The target is the DUF6980 domain-containing protein from Eubacteriales, and the binder is a nanobody; both chains are numbered sequentially from their first residue.

Target sequence: MMTFCCEDMKNNINTNCCEHNEKFQCSDSLIYYDLIFDEYGLIVHDGGNSYILIKFCPWCGAELPESKRDKWFEELEQLGYDSPYDKEIPQKYKSDKWYR
Starting nanobody, the first template: QVQLVESGGGLVQAGDSLTLSCAASGRTDSIKRMGWFRQHPGKEREFVASIRWSDGSTYYADSVKGRFTISRDDVKNMVYLQMNSLKPEDTAVYYCAAESSYIVNPGFNRYAYWGQGTQVTVSS

Co-folded model of the target and the binder:
């Protein structure tokens, strides 16, 4: 299902150089893609799991989708889900179904 | 790149009021929202209140509506939590948190930056 802008992007997102598939601890893994928010980020390899949102592919220059993260939170706030620890959100918000 | 420091916690009696403060420093131009969470012993952190930086819109957990007020000072990059009519159930460590426009975490965690917390204890 995942279609990437170029082979270099695909290969980096699919990089699995760690035994436990923990991308944030794998130094060869540079890009994180989050399907729920349709966003791409440069991984900050500082021992945590942060990433910096990017607008263009660093290899082919293609424009990447604008992050849907703000809209996701705003829709859930309108439905009464204002806590990041609320695990009972509607199922469509746990996949890309909420924006397809 | 953003540091958050809470202050104003302490021991109070049921029915008393208390104001918590949170000072933000560093890359404060990246802040989109600030909020307060609290954690009871042995429990997960729970949402208390938040304020959106762009327009000042406020949001509250049902358990604190009408008793707590979140406010801000844009110039000083401060956020405040005025807690009125305090109950023993409000006893917790209170954390200040901030959402960045620039750095994010995976999953449903909106807040990238957290303070170390300030203890609020409400005795009966």
């Amino acid at each position: 299902m995942m279609t990437f802008c170029c082979e270099d992007m695909k290969n980096n997102i699919n990089t699995n150089c760690c035994e436990h598939n923990e991308k944030f601890q794998c130094s060869d893994s540079l890009i994180y893609y989050d399907l729920i928010f349709d966003e791409y980020g440069l991984i900050v390899h500082d021992g945590g799991n942060s990433y910096i949102l990017i607008k263009f592919c660093p290899w082919c220059g293609a424009e990447l989708p604008e992050s849907k993260r703000d809209k996701w939170f705003e829709e859930l706030e309108q439905l009464g889900y204002d806590s990041p620890y609320d695990k009972e959100i509607p199922q469509k918000y746990k996949s890309d179904k909420w924006y397809r | 790149q953003v540091q958050l420091v809470e202050s104003g916690g302490g021991l109070v009696q049921a029915g008393d009021s208390l104001t918590l403060s949170c000072a933000a420093s560093g890359r404060t131009d990246s802040i989109k929202r600030m909020g307060w969470f609290r954690q009871h012993p042995g429990k997960e952190r729970e949402f208390v209140a938040s304020i959106r930086w762009s327009d000042g819109s406020t949001y509250y957990a049902d358990s604190v509506k009408g008793r707590f007020t979140i406010s801000r000072d844009d110039v000083k990059n401060m956020v405040y939590l005025q807690m009125n009519s305090l109950k023993p159930e409000d006893t917790a460590v209170y954390y200040c948190a901030a959402e960045s426009s620039y750095i994010v975490n995976p999953g449903f965690n909106r807040y990238a930056y957290w303070g170390q917390g300030t203890q609020v204890t409400v005795s009966s």

The structures here are computed, and so is every effect on binding, inferred from how a structure prediction model scored the interface; nothing was measured.

The first mutant was Y59K + R110F. Its predicted affinity stood below that of the template, which was kept. In the template, Y59 in CDR2 lay against the target's E77, while R110 in CDR3 packed against F73 and formed a salt bridge with E77. In the mutant, neither new side chain was placed with confidence. Phenylalanine cannot replace arginine's positive charge beside E77, which may have contributed, but the pair doesn't show which mutation mattered more.

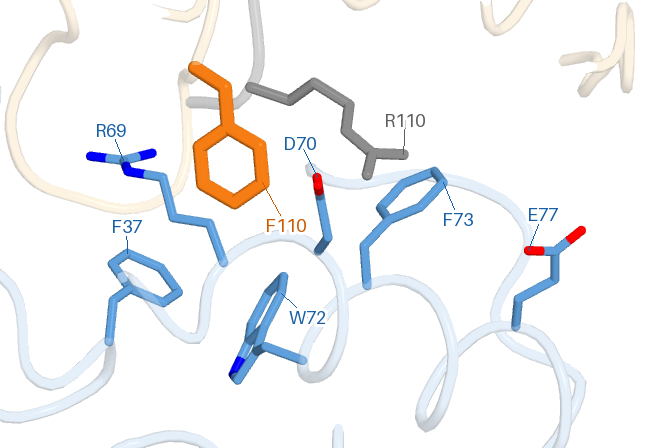
Close-up of R110F, with the old side chain in gray, the new one in orange and target residues including F73 and E77 in blue. Here and below, any dashes link polar atoms that lie close in one sampled model; the text follows the consensus of the predictions, so the two can differ.

Next came N105I + A112V, both in CDR3. The computed verdict was stabilizing for binding, and this mutant became the template. N105 had hydrogen-bonded to the target's S50; I105 packed against S50 instead. The backbone hydrogen bond from position 105 to R69 survived, as it doesn't depend on the side chain. Position 112 had no steady target contact before or after. The isoleucine may suit this spot by adding nonpolar surface, though the two mutations were not separated.

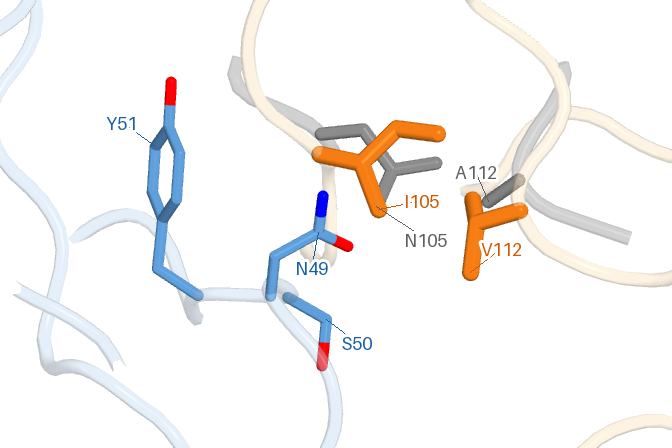
Close-up of N105I and A112V, with the target's N49, S50 and Y51.

The mutant E99N + S101A changed two more CDR3 positions. All told, it was predicted to bind the target more strongly, and it became the template. E99 had placed a negative charge close to the target's D70, also negative. N99 is neutral and made only slight contact there, so relief of repulsion is a plausible reason for the gain. A101 grazed L53, where S101 had no steady contact. Elsewhere, the binder's F47 now packed against D82, and N109 gained a backbone hydrogen bond to R69.

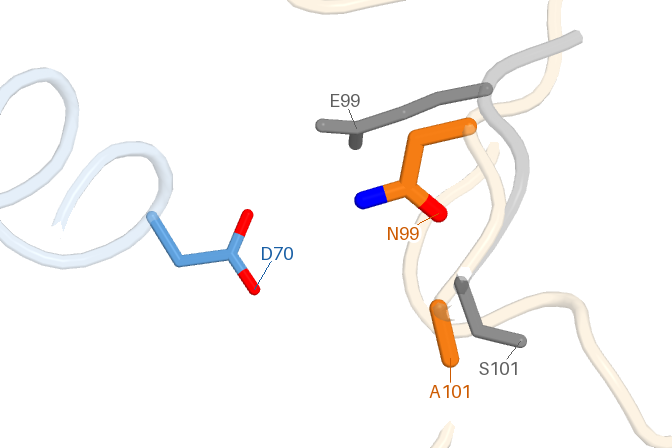
Close-up of E99N and S101A, with the target's D70.

Y59I + A101G followed. Affinity was predicted to stand far below that of the template, which stayed in place. Y59 had packed against E77 and D82 and hydrogen-bonded to D82. I59 kept only the packing against E77; it has no polar group with which to replace the hydrogen bond. Position 101 touched L53 lightly in both versions, and F47 lost its contact with D82. The loss at 59 is the clearer change, but A101G may have contributed.

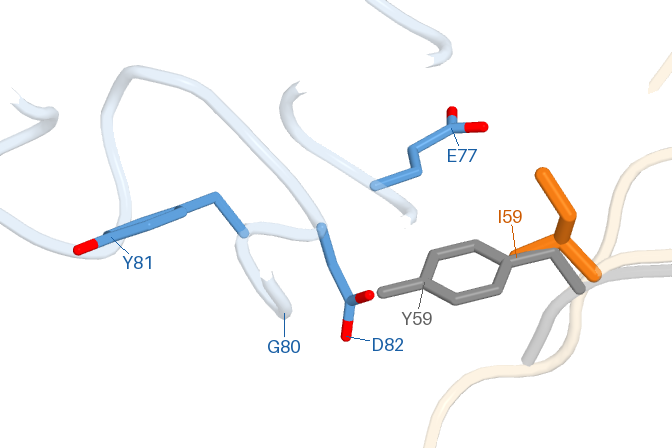
Close-up of Y59I, with target residues including E77 and D82.

Another pair, Y59W + F108Q, joined CDR2 to CDR3. The modelled verdict was strongly destabilizing for binding, and the template was retained. W59 packed against E77 and hydrogen-bonded to it, but lost both kinds of contact with D82. F108 had rested against I36, F37, W72, P84 and Y85; Q108, polar and not aromatic, kept only W72 and P84. F47 again lost D82. Either mutation could be responsible, so this mutant alone says little about glutamine at 108.

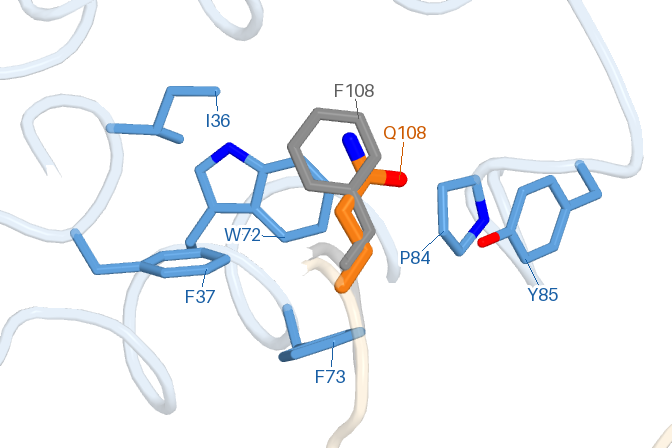
Close-up of F108Q, with target residues including I36, F37, W72, P84 and Y85.

P106A was a single mutation in CDR3. All told, the variant was predicted to bind the target more strongly, and it became the template. A106 still packed against F24, N49 and Y51, as the proline had, and added a backbone-to-backbone hydrogen bond with N49. Without proline's ring, the backbone may be freer to form that bond. I103 nearby also came to pack against the target's S50.

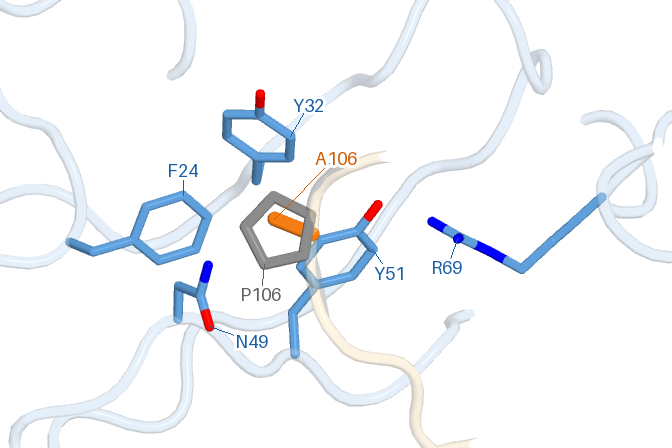
Close-up of P106A, with target residues including F24, N49 and Y51.

I103R was also tested alone. Its predicted affinity stood about level with that of the template, which was not replaced. I103 had packed against S50. R103 reached further, packing against V44 and S50, hydrogen-bonding to S50 and forming a salt bridge with D46. The binder's K32 also gained a salt bridge with D70, while A106 lost its packing against Y51. The contacts don't explain why so many additions brought no predicted gain, a reminder that counting interactions is not enough.

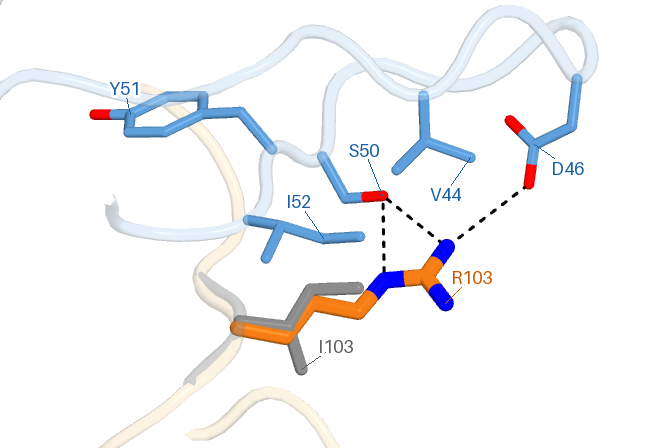
Close-up of I103R, with target residues including V44, D46 and S50.

In R52Y + I103V, one mutation fell in CDR2 and the other in CDR3. The computed verdict was destabilizing for binding, so the template stayed. R52 had formed a salt bridge with E74; Y52 had no steady target contact. V103, smaller than isoleucine, made only light contact with S50, Y51 and I52. Losing a positive charge opposite E74 is a likely part of the cost, although I103V was not tested separately. A new salt bridge between K32 and D70 did not make up the difference.

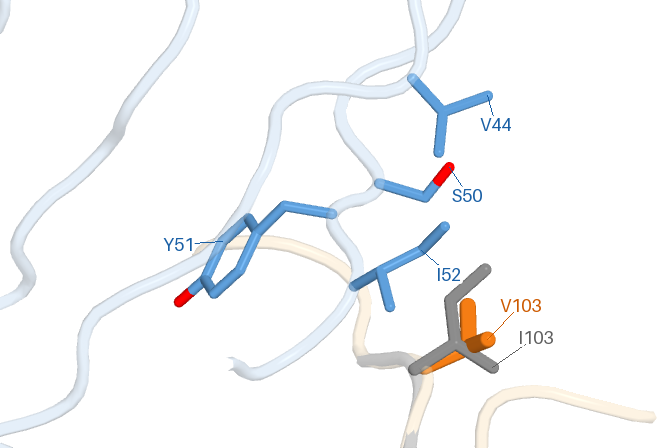
Close-up of I103V, with target residues including S50, Y51 and I52.

Y102N + I105P altered two CDR3 positions. All told, this variant was predicted to bind the target more weakly, and the template was kept. Position 102 retained its backbone-to-backbone hydrogen bond with L53. I105 had lightly touched N49, S50 and R69; P105 showed a backbone hydrogen bond to R69. The losses lay elsewhere: the binder's R33 gave up a salt bridge with E74, I103 its packing against S50, and A106 its packing against Y51. The loop may have shifted, but neither mutation can be singled out.

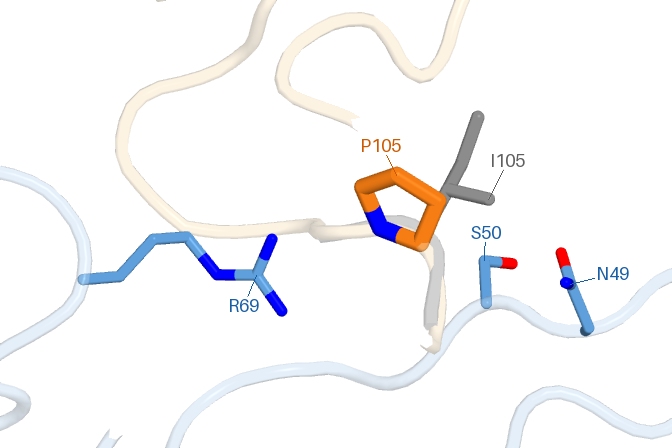
Close-up of I105P, with the target's N49, S50 and R69.

With S50M + Y102D, the first mutation was at the binder's own S50, in CDR2. Predicted affinity stood below that of the template, which remained. The binder's S50 had only grazed E77, and M50 had no steady target contact. D102 kept the backbone-to-backbone hydrogen bond with L53, and K32 gained a salt bridge with D70. These modest changes don't account for the result.

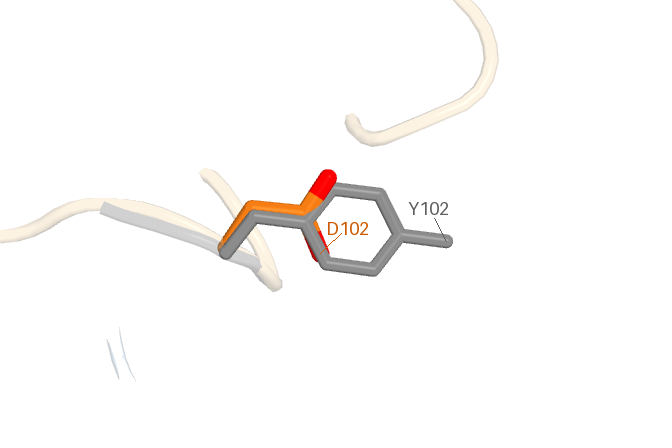
Close-up of Y102D, where no target residue is close enough to be drawn.

Y59K now appeared alone. The computed verdict was roughly neutral for binding, and the template did not change. K59 still packed against E77, and it exchanged tyrosine's hydrogen bond to D82 for a salt bridge with the same residue. A positive charge facing an acid is a reasonable substitute, which fits the level result. It also makes R110F the likelier source of trouble in the first mutant, though that test used a different template.

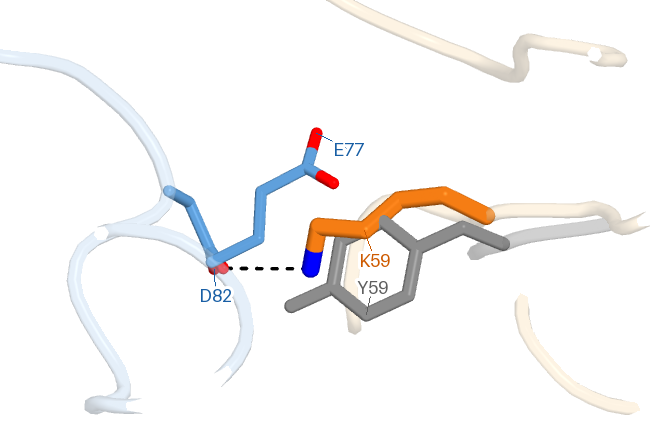
Close-up of Y59K, with the target's E77 and D82.

The mutant A101I + G107P changed two small CDR3 residues. All told, it was predicted to bind the target far more weakly, and the template was kept. Locally little changed: position 101 still grazed L53, and position 107 kept its backbone hydrogen bond to R69. But Y59 lost its packing against E77, I103 against S50, and A106 against N49. The added bulk may have disturbed the loop, though the pair leaves open which residue did so.

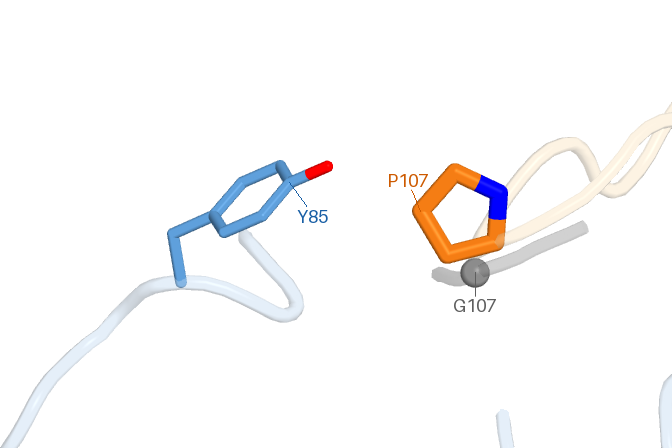
Close-up of G107P, with the target's Y85.

A106G + N109D was tried next. Its predicted affinity stood below that of the template, which stayed. A106 had packed against F24, N49 and Y51. G106, with no side chain beyond hydrogen, lost that packing but kept backbone hydrogen bonding with N49. Position 109 kept its backbone hydrogen bond to R69. The missing methyl group is a plausible cost, but the new negative charge at 109 could also matter.

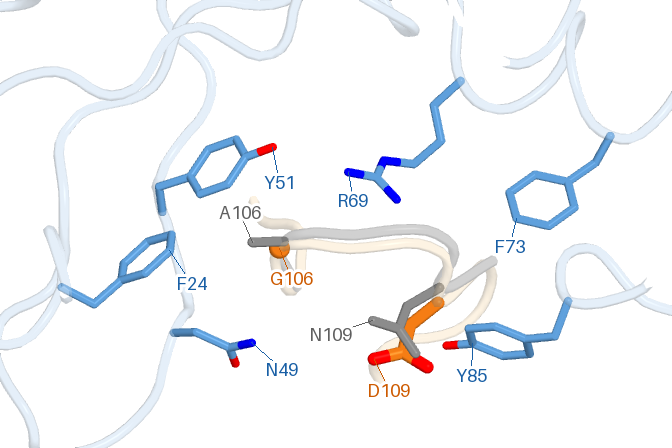
Close-up of A106G and N109D, with target residues including F24, N49, Y51 and R69.

A101S + I105V made two conservative changes. The computed verdict was about neutral for binding, and the template was not replaced. S101 still grazed L53, and V105 still lightly touched N49, S50 and R69. Y102 gained packing against I52. Valine is nonpolar like isoleucine, only slightly smaller, which fits the small effect.

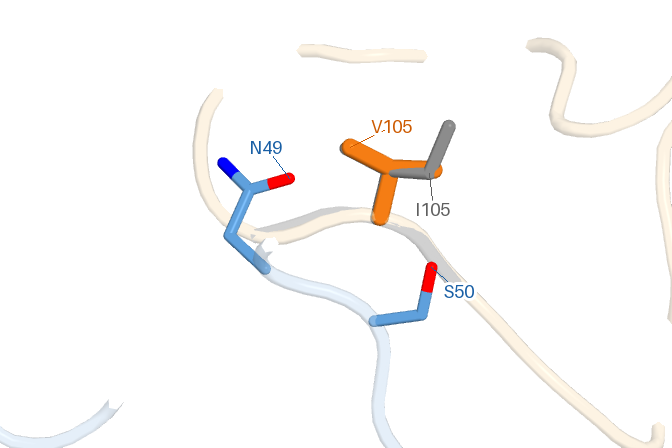
Close-up of I105V, with the target's N49 and S50.

S50N + F108Q paired a new CDR2 residue with a CDR3 mutation seen earlier. All told, this variant was predicted to bind the target more strongly, and it became the template. N50 hydrogen-bonded to E77, which the binder's serine had only grazed. Q108 kept W72 but gave up I36, F37, P84 and Y85. R33 also gained packing against D70 and E74. The polar contact at 50 may have helped; how much F108Q helped or cost is unresolved. Its poor showing beside Y59W evidently did not rule it out.

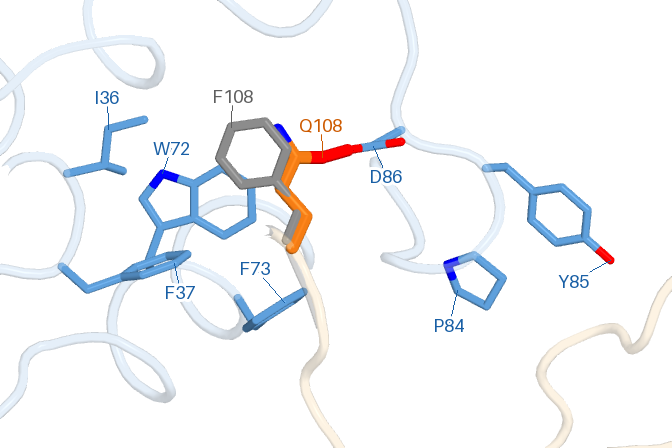
Close-up of F108Q, with target residues including I36, F37, W72, P84 and Y85.

I103N + A106E again changed the CDR3 loop. Predicted affinity stood far below that of the template, which was retained. I103 had packed against S50, and A106 against F24 and N49, with a backbone-to-backbone hydrogen bond to N49. Neither replacement was placed with confidence. Glutamate is larger than alanine and charged, a likely poor fit beside F24, but I103N may share the blame.

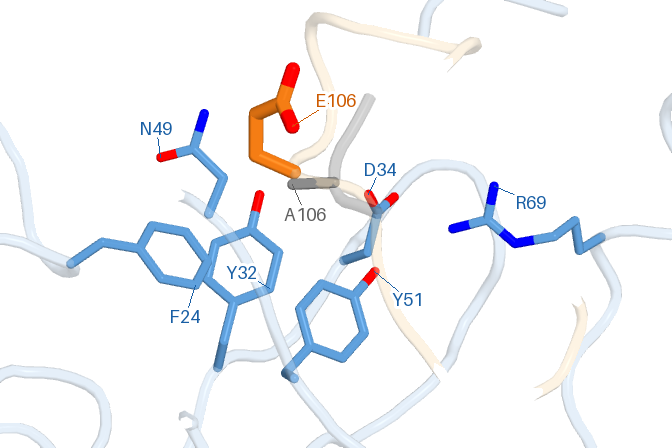
Close-up of A106E, with target residues including F24, N49 and Y51.

Y59F + V104L was another CDR2 and CDR3 pair. The computed verdict was strongly destabilizing for binding, so the template stayed. Y59 had hydrogen-bonded to D82 and to the backbone of E77. F59, which lacks the hydroxyl, kept only its packing against E77. L104 retained packing against Y51 and L53 and the backbone-to-backbone hydrogen bond with Y51, but lost R69. The missing hydroxyl is a plausible cause; V104L cannot be cleared.

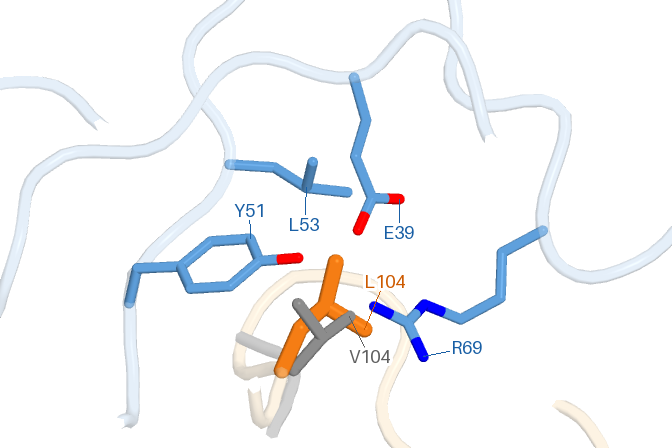
Close-up of V104L, with the target's E39, Y51, L53 and R69.

I103P was a single mutation. All told, it was predicted to bind the target far more weakly, and the template was kept. P103 only lightly touched S50, Y51 and I52. Further off, R33 lost its packing against D70 and E74 and its salt bridge with D70, while K32 gained a salt bridge with D70. Proline's rigid ring may have disturbed the loop, though the contacts don't show how the effect reached R33.

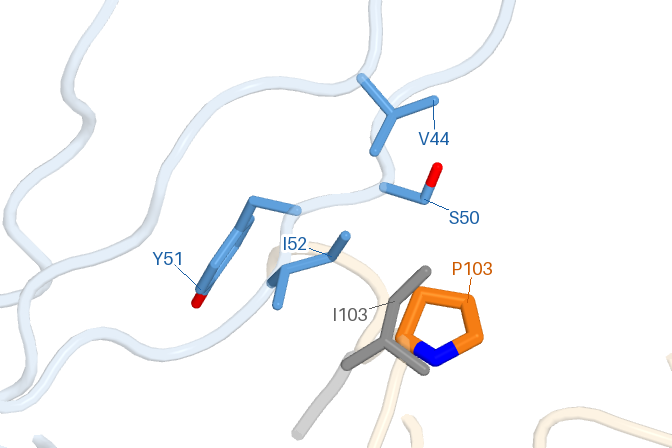
Close-up of I103P, with the target's V44, S50, Y51 and I52.

Y59R + R110I moved a positive charge into one position and out of another. Predicted affinity stood far below that of the template, which was not replaced. R59 kept its packing against E77 and its hydrogen bond to that residue's backbone, and formed a salt bridge with D82. I110 still packed against F73 but lost arginine's salt bridges with D70 and E77. With contacts at 59 largely preserved, the lost charge at 110 is the likelier cause, though not an isolated one.

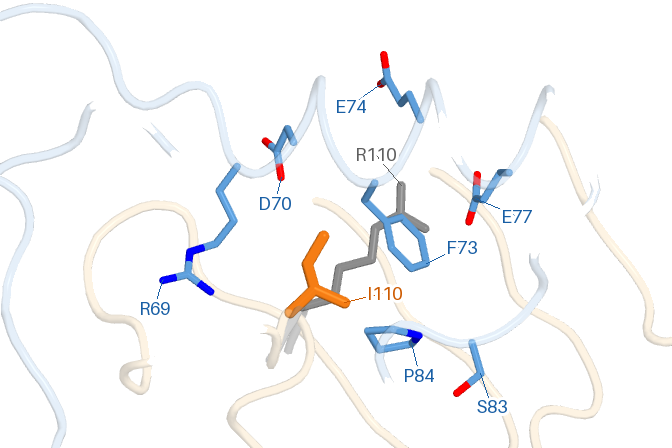
Close-up of R110I, with target residues including D70, F73 and E77.

The best design overall was therefore the S50N + F108Q mutant, which also carries N105I, A112V, E99N, S101A and P106A. It was predicted to bind far more strongly than the starting nanobody.

Best design: QVQLVESGGGLVQAGDSLTLSCAASGRTDSIKRMGWFRQHPGKEREFVANIRWSDGSTYYADSVKGRFTISRDDVKNMVYLQMNSLKPEDTAVYYCAANSAYIVIAGQNRYVYWGQGTQVTVSS

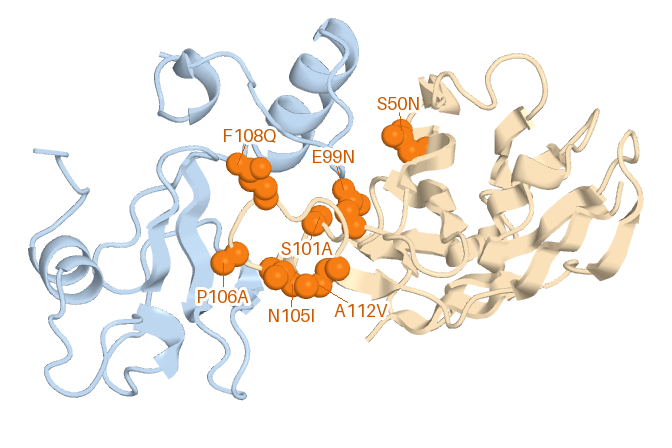
The whole final complex, with the target in pale blue, the binder in pale orange and the side chains that differ from the start as orange spheres.

What the predictions favor is, first, positive and hydrogen-bonding side chains facing the target's acidic patch of D70, E74, E77 and D82. Arginine at 110 pairs with D70 and E77, and both nonpolar replacements came with losses, each alongside a change at 59. Arginine at 52 pairs with E74, and R33, never mutated, reaches D70 and E74. Position 59 favors tyrosine, whose hydroxyl reaches D82; lysine did about as well alone, while isoleucine, tryptophan and phenylalanine all appeared in much weaker pairs. Asparagine at 50 can reach E77. A negative charge near D70, as with the original E99, is best avoided.

Second, the CDR3 loop from 102 to 109 relies heavily on backbone hydrogen bonds to N49, Y51, L53 and R69, so its shape probably matters as much as its side chains. Position 106 wants something small: alanine beat proline in a clean test, while glycine and glutamate came in weaker pairs. Position 103 favors isoleucine and tolerates arginine, but proline was clearly harmful there. Proline also appeared in weaker pairs at 105 and 107, so it is a risky choice in this loop. Position 105 accepts isoleucine or valine, and V104 is best left alone, since its one replacement came in a much weaker pair. At 108, glutamine belongs to the best design, but whether it improves on phenylalanine remains open.